# Mutating a nanobody against a ketosteroid isomerase homolog

The target is a ketosteroid isomerase homolog from Bacteroidota.

Target sequence: MKKIIYTAKVLVILILSSISSYAQQFNGNRDDIDVILKNTAQFSAYVMASDYQGISNSYTADAKIFPNKSNILSGDSIIEYWTLPEGISTPYHKIRQEEITIVGNTAYDYGYYEGKTKHKDGRISTWAGKYVIVWKKVDADWKMYLDIWNSTPQQSLP

Starting nanobody, numbered sequentially rather than by an antibody scheme: QVQLVESGGGLVQAGGSLRLSCAASESISSVIKMGWFRQAPGPEREFVATIFLSDDGTYYRNSVKGRFTISRDNAKNTVYLQMNNMKPEDTAVYYCAAIELDPDNPGDHVYYWGQGTQVTVSS

Backbone model:
Amino acid sequence: MKKIIYTAKVLVILILSSISSYAQQFNGNRDDIDVILKNTAQFSAYVMASDYQGISNSYTADAKIFPNKSNILSGDSIIEYWTLPEGISTPYHKIRQEEITIVGNTAYDYGYYEGKTKHKDGRISTWAGKYVIVWKKVDADWKMYLDIWNSTPQQSLP
Amino acid sequence: QVQLVESGGGLVQAGGSLRLSCAASESISSVIKMGWFRQAPGPEREFVATIFLSDDGTYYRNSVKGRFTISRDNAKNTVYLQMNNMKPEDTAVYYCAAIELDPDNPGDHVYYWGQGTQVTVSS
Repeated sequence: MKKIIYTAKVLVILILSSISSYAQQFNGNRDDIDVILKNTAQFSAYVMASDYQGISNSYTADAKIFPNKSNILSGDSIIEYWTLPEGISTPYHKIRQEEITIVGNTAYDYGYYEGKTKHKDGRISTWAGKYVIVWKKVDADWKMYLDIWNSTPQQSLP
Repeated sequence: QVQLVESGGGLVQAGGSLRLSCAASESISSVIKMGWFRQAPGPEREFVATIFLSDDGTYYRNSVKGRFTISRDNAKNTVYLQMNNMKPEDTAVYYCAAIELDPDNPGDHVYYWGQGTQVTVSS
């Protein structure tokens, strides 16, 4: 009885610690975290500018993306995925990290995103979702290596 | 749901030509581009070529530029891939794709796939 109670207390503490850790927590070298935060903001700026070469250069050469209802995409398929026709754009895009953890030359990053699509007829659609990104350090920079996302219910962002 | 039917696959000698066709079952206003992907033995489908339905702008995988040409017939909801100067590394199952903005979440793309057509380039 006492041993089971002690084990349950330890488990509850670990669970509560894990929950608390998700309130925007940055773990690791500050300079590396600052580069990732800057590059995240720059990626959103590329998306909003329809700068597809900038988007593509934000990924490592061997990166993979994991779109919903699609195969895993890599290489030239990544820039193809992001490319939109003339008259369709993303006038608003924002990423809000919940947690970044640096482990050597790798970073684990998850959070939420939101954006708006301007359609060819001028109609605006709003969307939101959640992501996981694995970053790799490339020379003195950080680039996205694995990028997965999917939508959340309307107004589900914290 | 869009249904896609590929045709025109087969065996061709290196240096030869082949033309693929892909007919879509219906015109879909939310489809922004159509194109071709291919899969050799292995887990990944690789991009080959896409065409935007709004302005016929084209985009190609670097290894096929100058050899392959994507085109479409708007009236028939059909996309073509003309493959010239074919090489053994072009051997794959070729899949037609239609790509739309997700109607519920247009930050995402939704891919609709055909069943695939085998293309084999003999040396």

All structures and effects on binding described here are computed predictions, not laboratory measurements.

## F52W and N105Y

The mutant carrying F52W in CDR2 and N105Y in CDR3 scores far below the starting design, our first reference. There, the nanobody's Phe52 lies against the target's Thr83, Leu84 and Pro85, and its Asn105 meets Ser151. The mutant cannot be placed reliably, perhaps because one or both larger rings lack room.

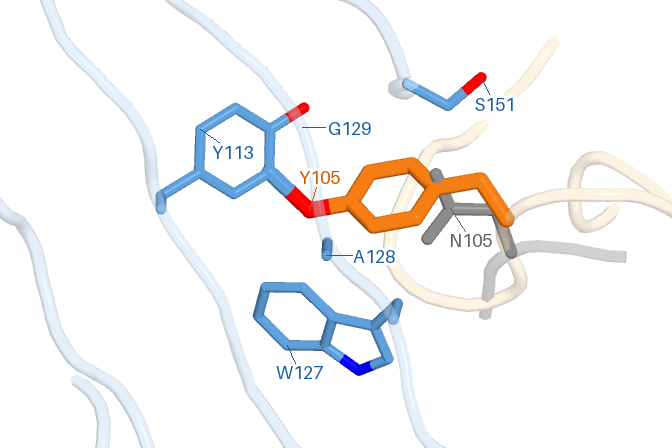
N105Y near the target's Trp127, Ala128 and Ser151, with the old side chain gray, the new one orange and target residues blue. In every panel, a dashed line is a polar contact in that particular model; the discussion ignores those that don't recur across predictions.

## F52I and P106R

F52I with P106R comes out far behind in the prediction. The reference sets Pro106 of CDR3 against the target's strand residues Thr117, His119, Ser125 and Trp127. A long, charged arginine may suit that surface poorly, but the mutant's pose is uncertain, and Ile52 could share the blame.

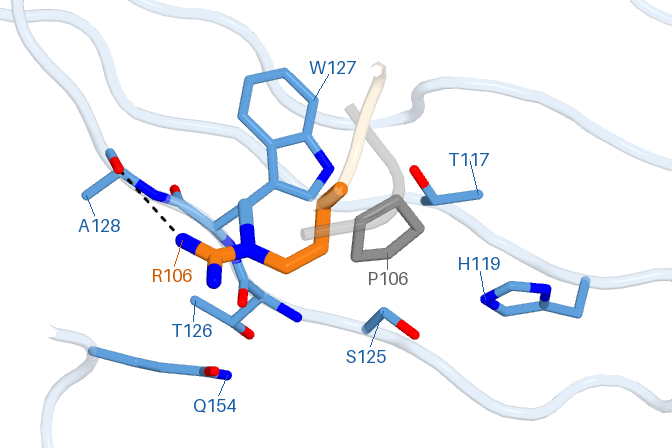
P106R beside the target's Thr117, His119, Ser125 and Trp127.

## S54G and Y59V

Combining S54G and Y59V, both in CDR2, leaves the prediction about level. Residue 54 hardly reaches the target either way. Tyr59 covers the target's helical Ile79 and Glu80, whereas valine only grazes Thr83. The nanobody's His109 and Tyr111 lose their hydrogen bonds, while its Asp55 gains one to the backbone of target Glu86, possibly compensating. The reference stays.

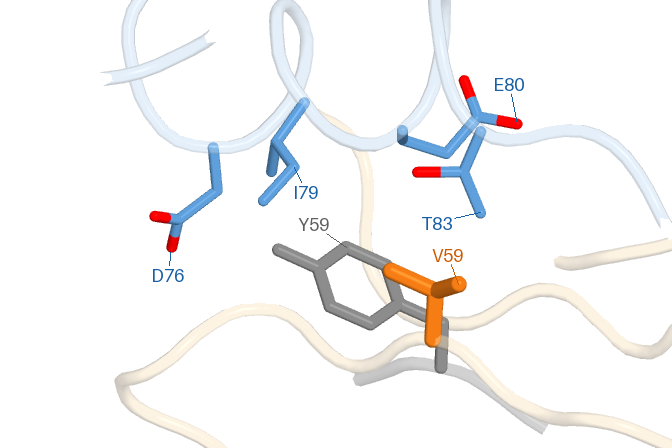
Y59V with the target's Ile79, Glu80 and Thr83.

## F52S and H109R

With F52S and H109R, the nanobody comes out ahead in the prediction. Ser52 keeps only the contact with target Pro85, so a ring here is evidently dispensable. In CDR3, Arg109 rests on target Tyr81 and hydrogen-bonds to its backbone, as histidine did, although the bond from its own backbone disappears. The nanobody's Ile32 also reaches Ile88. These contacts do not clearly explain the gain. Both mutations enter the reference.

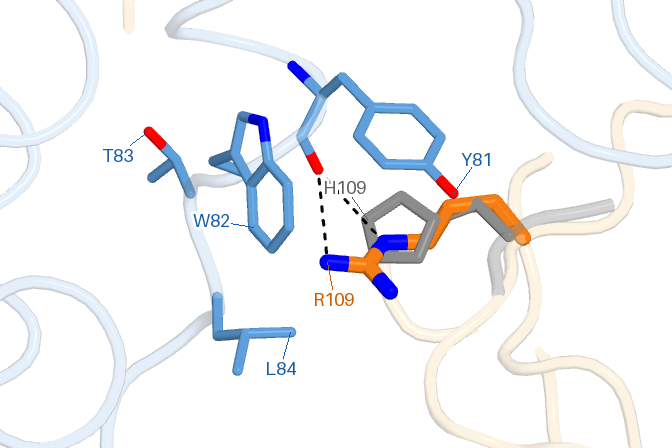
H109R beside the target's Tyr81, Trp82 and Leu84.

## S54L and L101A

S54L paired with L101A scores far below the new reference. Ser54 skirts the target's Pro85, Glu86 and Lys120, while Leu101 in CDR3 brushes Leu84, Ile88, Thr117 and His119. No dependable complex emerges. Leucine might crowd the first site, or alanine leave a gap at the second.

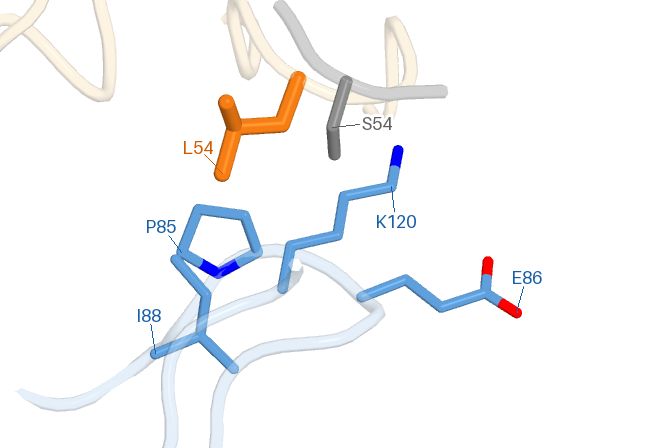
S54L among the target's Pro85, Glu86, Ile88 and Lys120.

## I32V, D55L, L101F and Y111F

Together, I32V, D55L, L101F and Y111F fall far behind in the prediction. They shorten the CDR1 side chain touching target Pro85 and Ile88, make the neighbor of Glu86 hydrophobic, enlarge residue 101 and remove the hydroxyl from Tyr111, which hydrogen-bonds to Glu80. With the docking unresolved, none can be singled out.

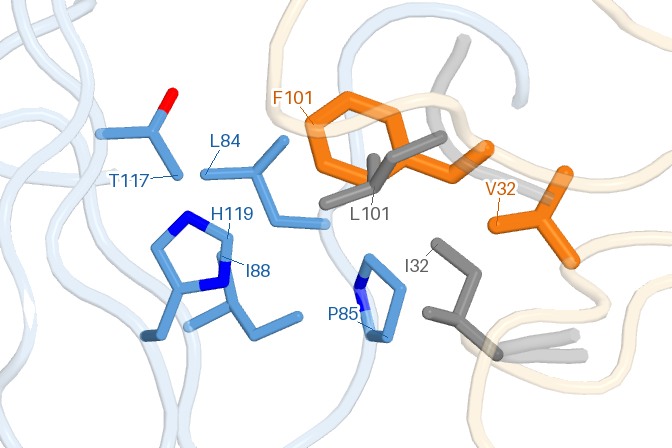
L101F and I32V near the target's Leu84, Pro85, Ile88, Thr117 and His119.

## I28T and Y59I

The I28T, Y59I mutant scores above the reference. Residue 28 in CDR1 makes no lasting contact in either form. Tyr59 by now touches only target Thr83, while isoleucine reaches Glu80 too. The nanobody's Thr50 gains a hydrogen bond to Glu80, and Asp55 one to the Glu86 backbone. I suspect CDR2 seats better, though I28T could contribute indirectly. This mutant becomes the reference.

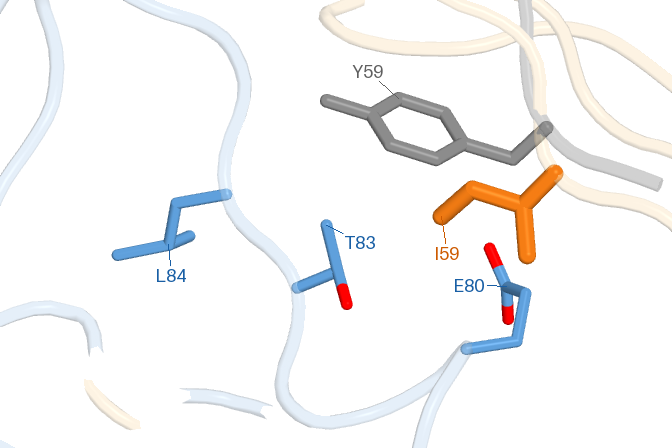
Y59I beside the target's Glu80, Thr83 and Leu84.

## S30G and V110L

S30G and V110L make little difference to the prediction. Residue 30 in CDR1 stays clear of the target. The longer Leu110 in CDR3 reaches target Lys69, which valine did not, but the extra contact brings no evident benefit. Neither mutation is kept.

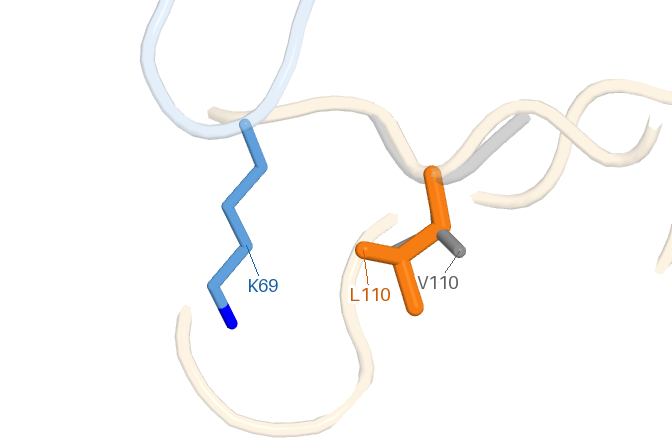
V110L next to the target's Lys69.

## S52I, S54A, D55Y and R109K

The combination of S52I, S54A, D55Y and R109K comes out behind in the prediction. Ile52 and Lys109 preserve their predecessors' contacts. However, the reference's Ser54 and Asp55 both hydrogen-bond to the backbone of target Glu86, and alanine and tyrosine make neither bond. That loss may outweigh Tyr55's new contact with Pro85 and the removal of a negative charge beside Glu86.

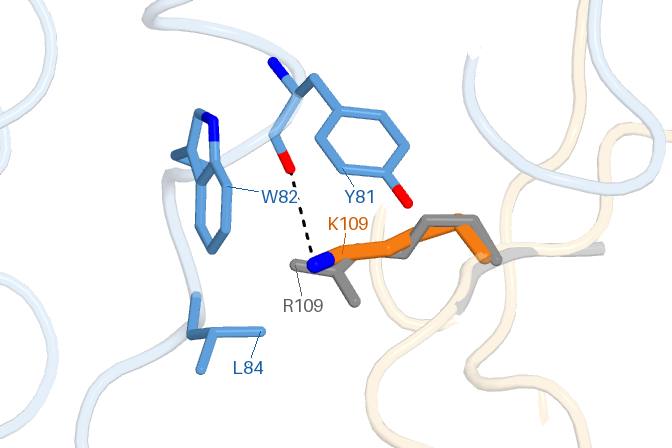
R109K with the target's Tyr81, Trp82 and Leu84.

## S54R, I59T, G107T and Y111H

A mutant bearing S54R, I59T, G107T and Y111H scores far below the reference. Its position on the target is undetermined, so explanations are tentative. Arg54 would bring positive charge near target Lys120, and Thr107 would add bulk where glycine skims Tyr81, Thr117 and Trp127. Thr59 offers Glu80 and Thr83 less nonpolar surface, while His111 replaces a tyrosine that is only loosely engaged.

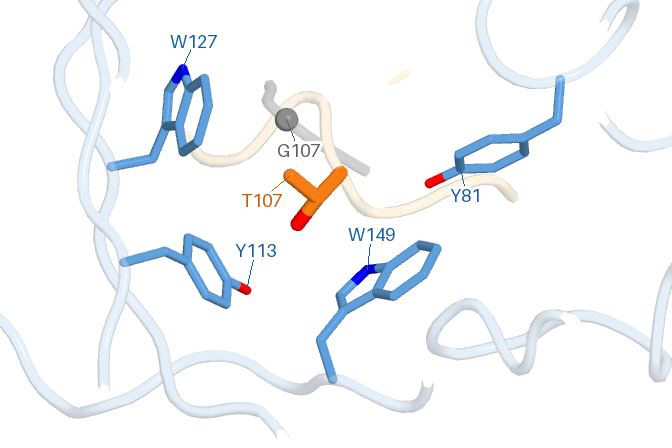
G107T near the target's Tyr81, Trp127 and Trp149.

## D56G, I59M, E100M and Y111F

D56G, I59M, E100M and Y111F together come out ahead in the prediction. Flexible Met59 adds target Ile79 to the contacts with Glu80 and Thr83, and Phe111 settles against Tyr81, which tyrosine only brushed. Residues 56 and 100 have no persistent contacts, though removing two acids might help near the target's glutamates. The gain comes despite losing the Ile32 contact with Ile88 and the Ser54 bond to Glu86. All four carry forward, including Y111F, which fared badly in different company.

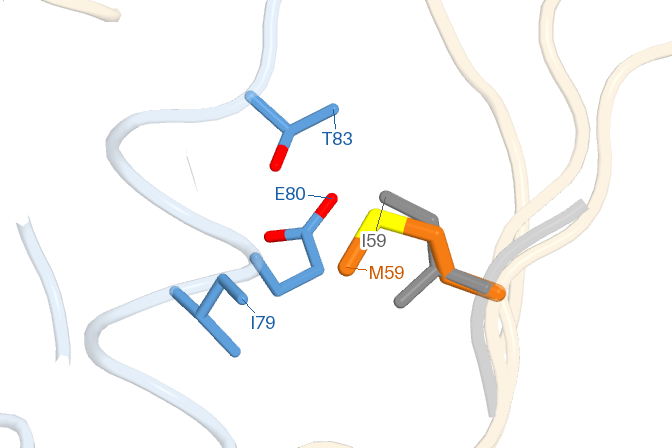
I59M alongside the target's Ile79, Glu80 and Thr83.

## T50S, S54T, P106I and F111L

With T50S, S54T, P106I and F111L, the nanobody scores far below the reference. Ser50 still hydrogen-bonds to target Glu80, and Thr54 bonds to Lys120 through its backbone. But Ile106 loses His119 and Ser125, and Leu111 leaves Tyr81 for Ser70. The nanobody's Asp102 also loses its salt bridge to Lys69, and Asp108 its hydrogen bond to Trp149. The pattern suggests a disturbed CDR3, perhaps because proline helped shape it.

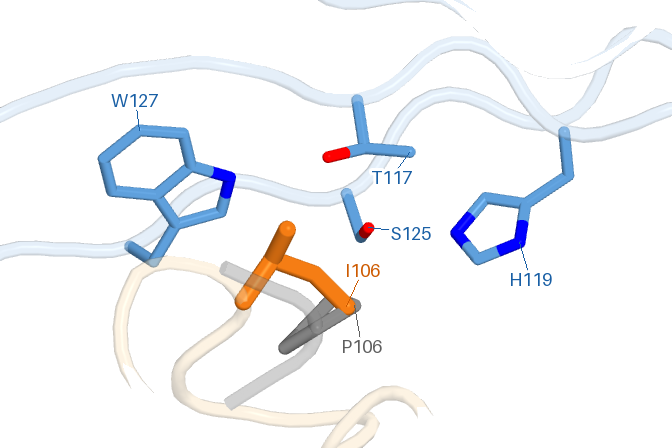
P106I beside the target's Thr117, His119, Ser125 and Trp127.

## I32S, N105L, P106F and F111N

The prediction puts I32S, N105L, P106F and F111N far behind. In the reference, Ile32 meets target Pro85, Asn105 hydrogen-bonds to Ser151, Pro106 sits on the strands and Phe111 contacts Tyr81. The mutant alters the chemistry or shape at all four sites and yields no trustworthy arrangement, leaving the main cause open.

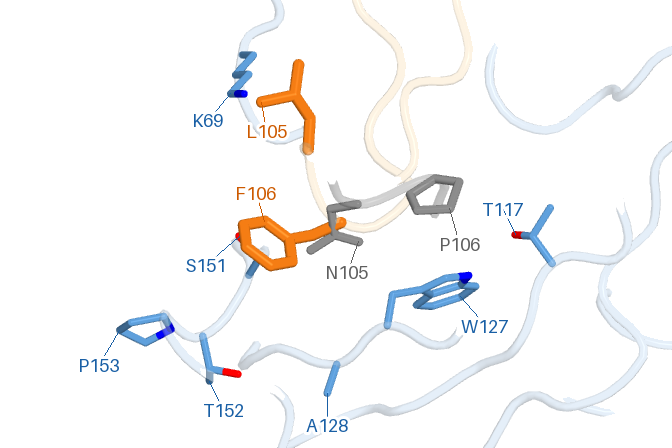
P106F and N105L overlaid on the reference pose, near the target's Thr117, Trp127 and Ser151.

## T50S and F111R

T50S with F111R scores about even with the reference. Ser50 loses threonine's hydrogen bond to target Glu80, while Arg111 trades the Tyr81 contact for a salt bridge to that same glutamate. The nanobody's Pro106 and Arg109 gain backbone hydrogen bonds to Thr117 and Tyr81, and Ile32 regains Ile88, but Asp108 loses its bond to Asn68. Gains and losses seem to cancel, and the reference stands.

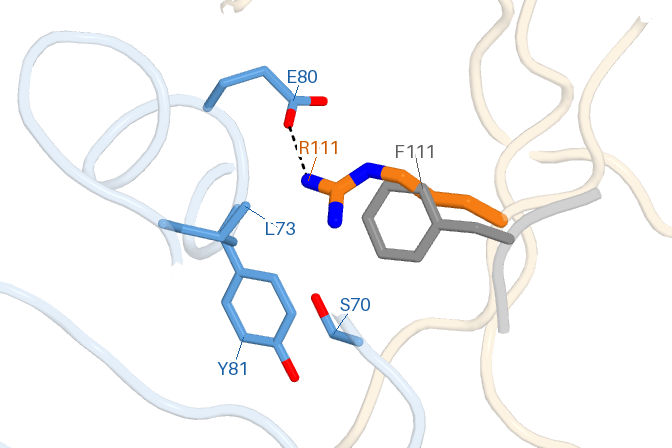
F111R with the target's Ser70, Glu80 and Tyr81.

## S52W, D55R, L101W and D108T

S52W, D55R, L101W and D108T come out far behind in the prediction. Arginine looks a natural partner for target Glu86, but it replaces an aspartate bonded to that residue's backbone. The tryptophans add considerable bulk near Pro85 and Leu84, and threonine may not reproduce Asp108's hydrogen bonds to Asn68 and Trp149. No convincing pose remains to distinguish these possibilities.

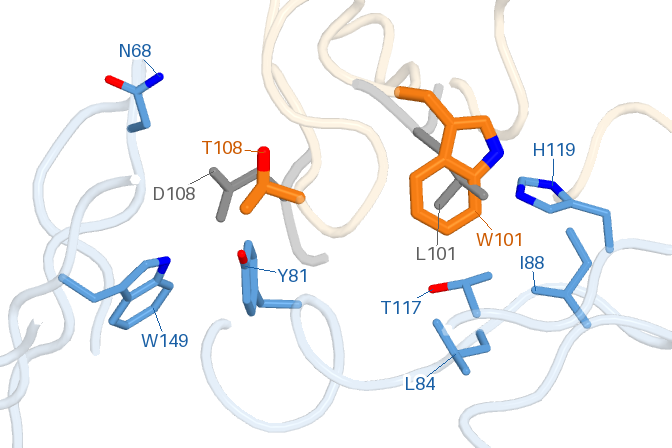
L101W and D108T near the target's Asn68, Leu84, Ile88 and Trp149.

## The final design

The best design carries I28T, F52S, D56G, Y59M, E100M, H109R and Y111F. It scores far above the start, with a confidently predicted interface.

Final sequence: QVQLVESGGGLVQAGGSLRLSCAASESTSSVIKMGWFRQAPGPEREFVATISLSDGGTMYRNSVKGRFTISRDNAKNTVYLQMNNMKPEDTAVYYCAAIMLDPDNPGDRVFYWGQGTQVTVSS

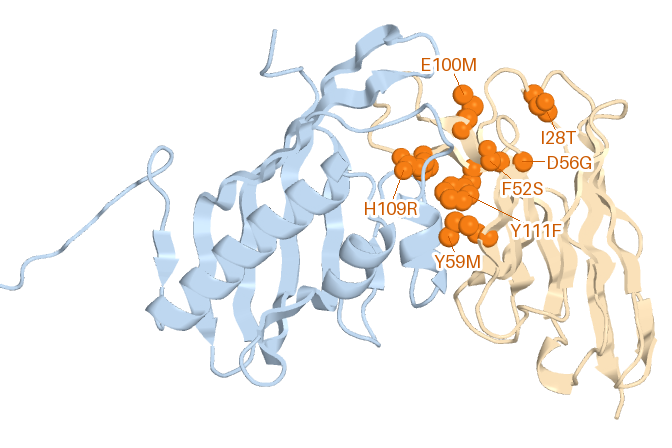
The final complex, with the target pale blue, the nanobody pale orange and side chains that differ from the start as orange spheres.

## What this target wants

The predictions favor a binder that surrounds the target's helix at Glu80. The nanobody's Lys33 supplies a salt bridge and Thr50 a hydrogen bond, while Phe47 and an aliphatic residue at 59, methionine or isoleucine, provide nonpolar cover. Target Tyr81 suits Arg109 and Phe111, although arginine at 111 can engage Glu80 instead. The framework also contributes, with Glu44 pairing with target Lys64 and Asn62 bonding to Asp76.

Along the target's Pro85 and Glu86 loop, the predictions favor Ile32, small serines at 52 and 54, and Asp55, which bonds to the backbone despite the like charge nearby. In CDR3, they favor Pro106 against the strands, flanked by polar anchors: Asp102 to target Lys69, Asn105 to Ser151, and Asp108 to Asn68 and Trp149.

The changes to avoid are enlarging residue 54, putting tryptophan at 52, and replacing Leu101 or Pro106. Every mutant with one of these scores far below its reference. Because mutations always come in groups here, these are consistent patterns rather than isolated effects.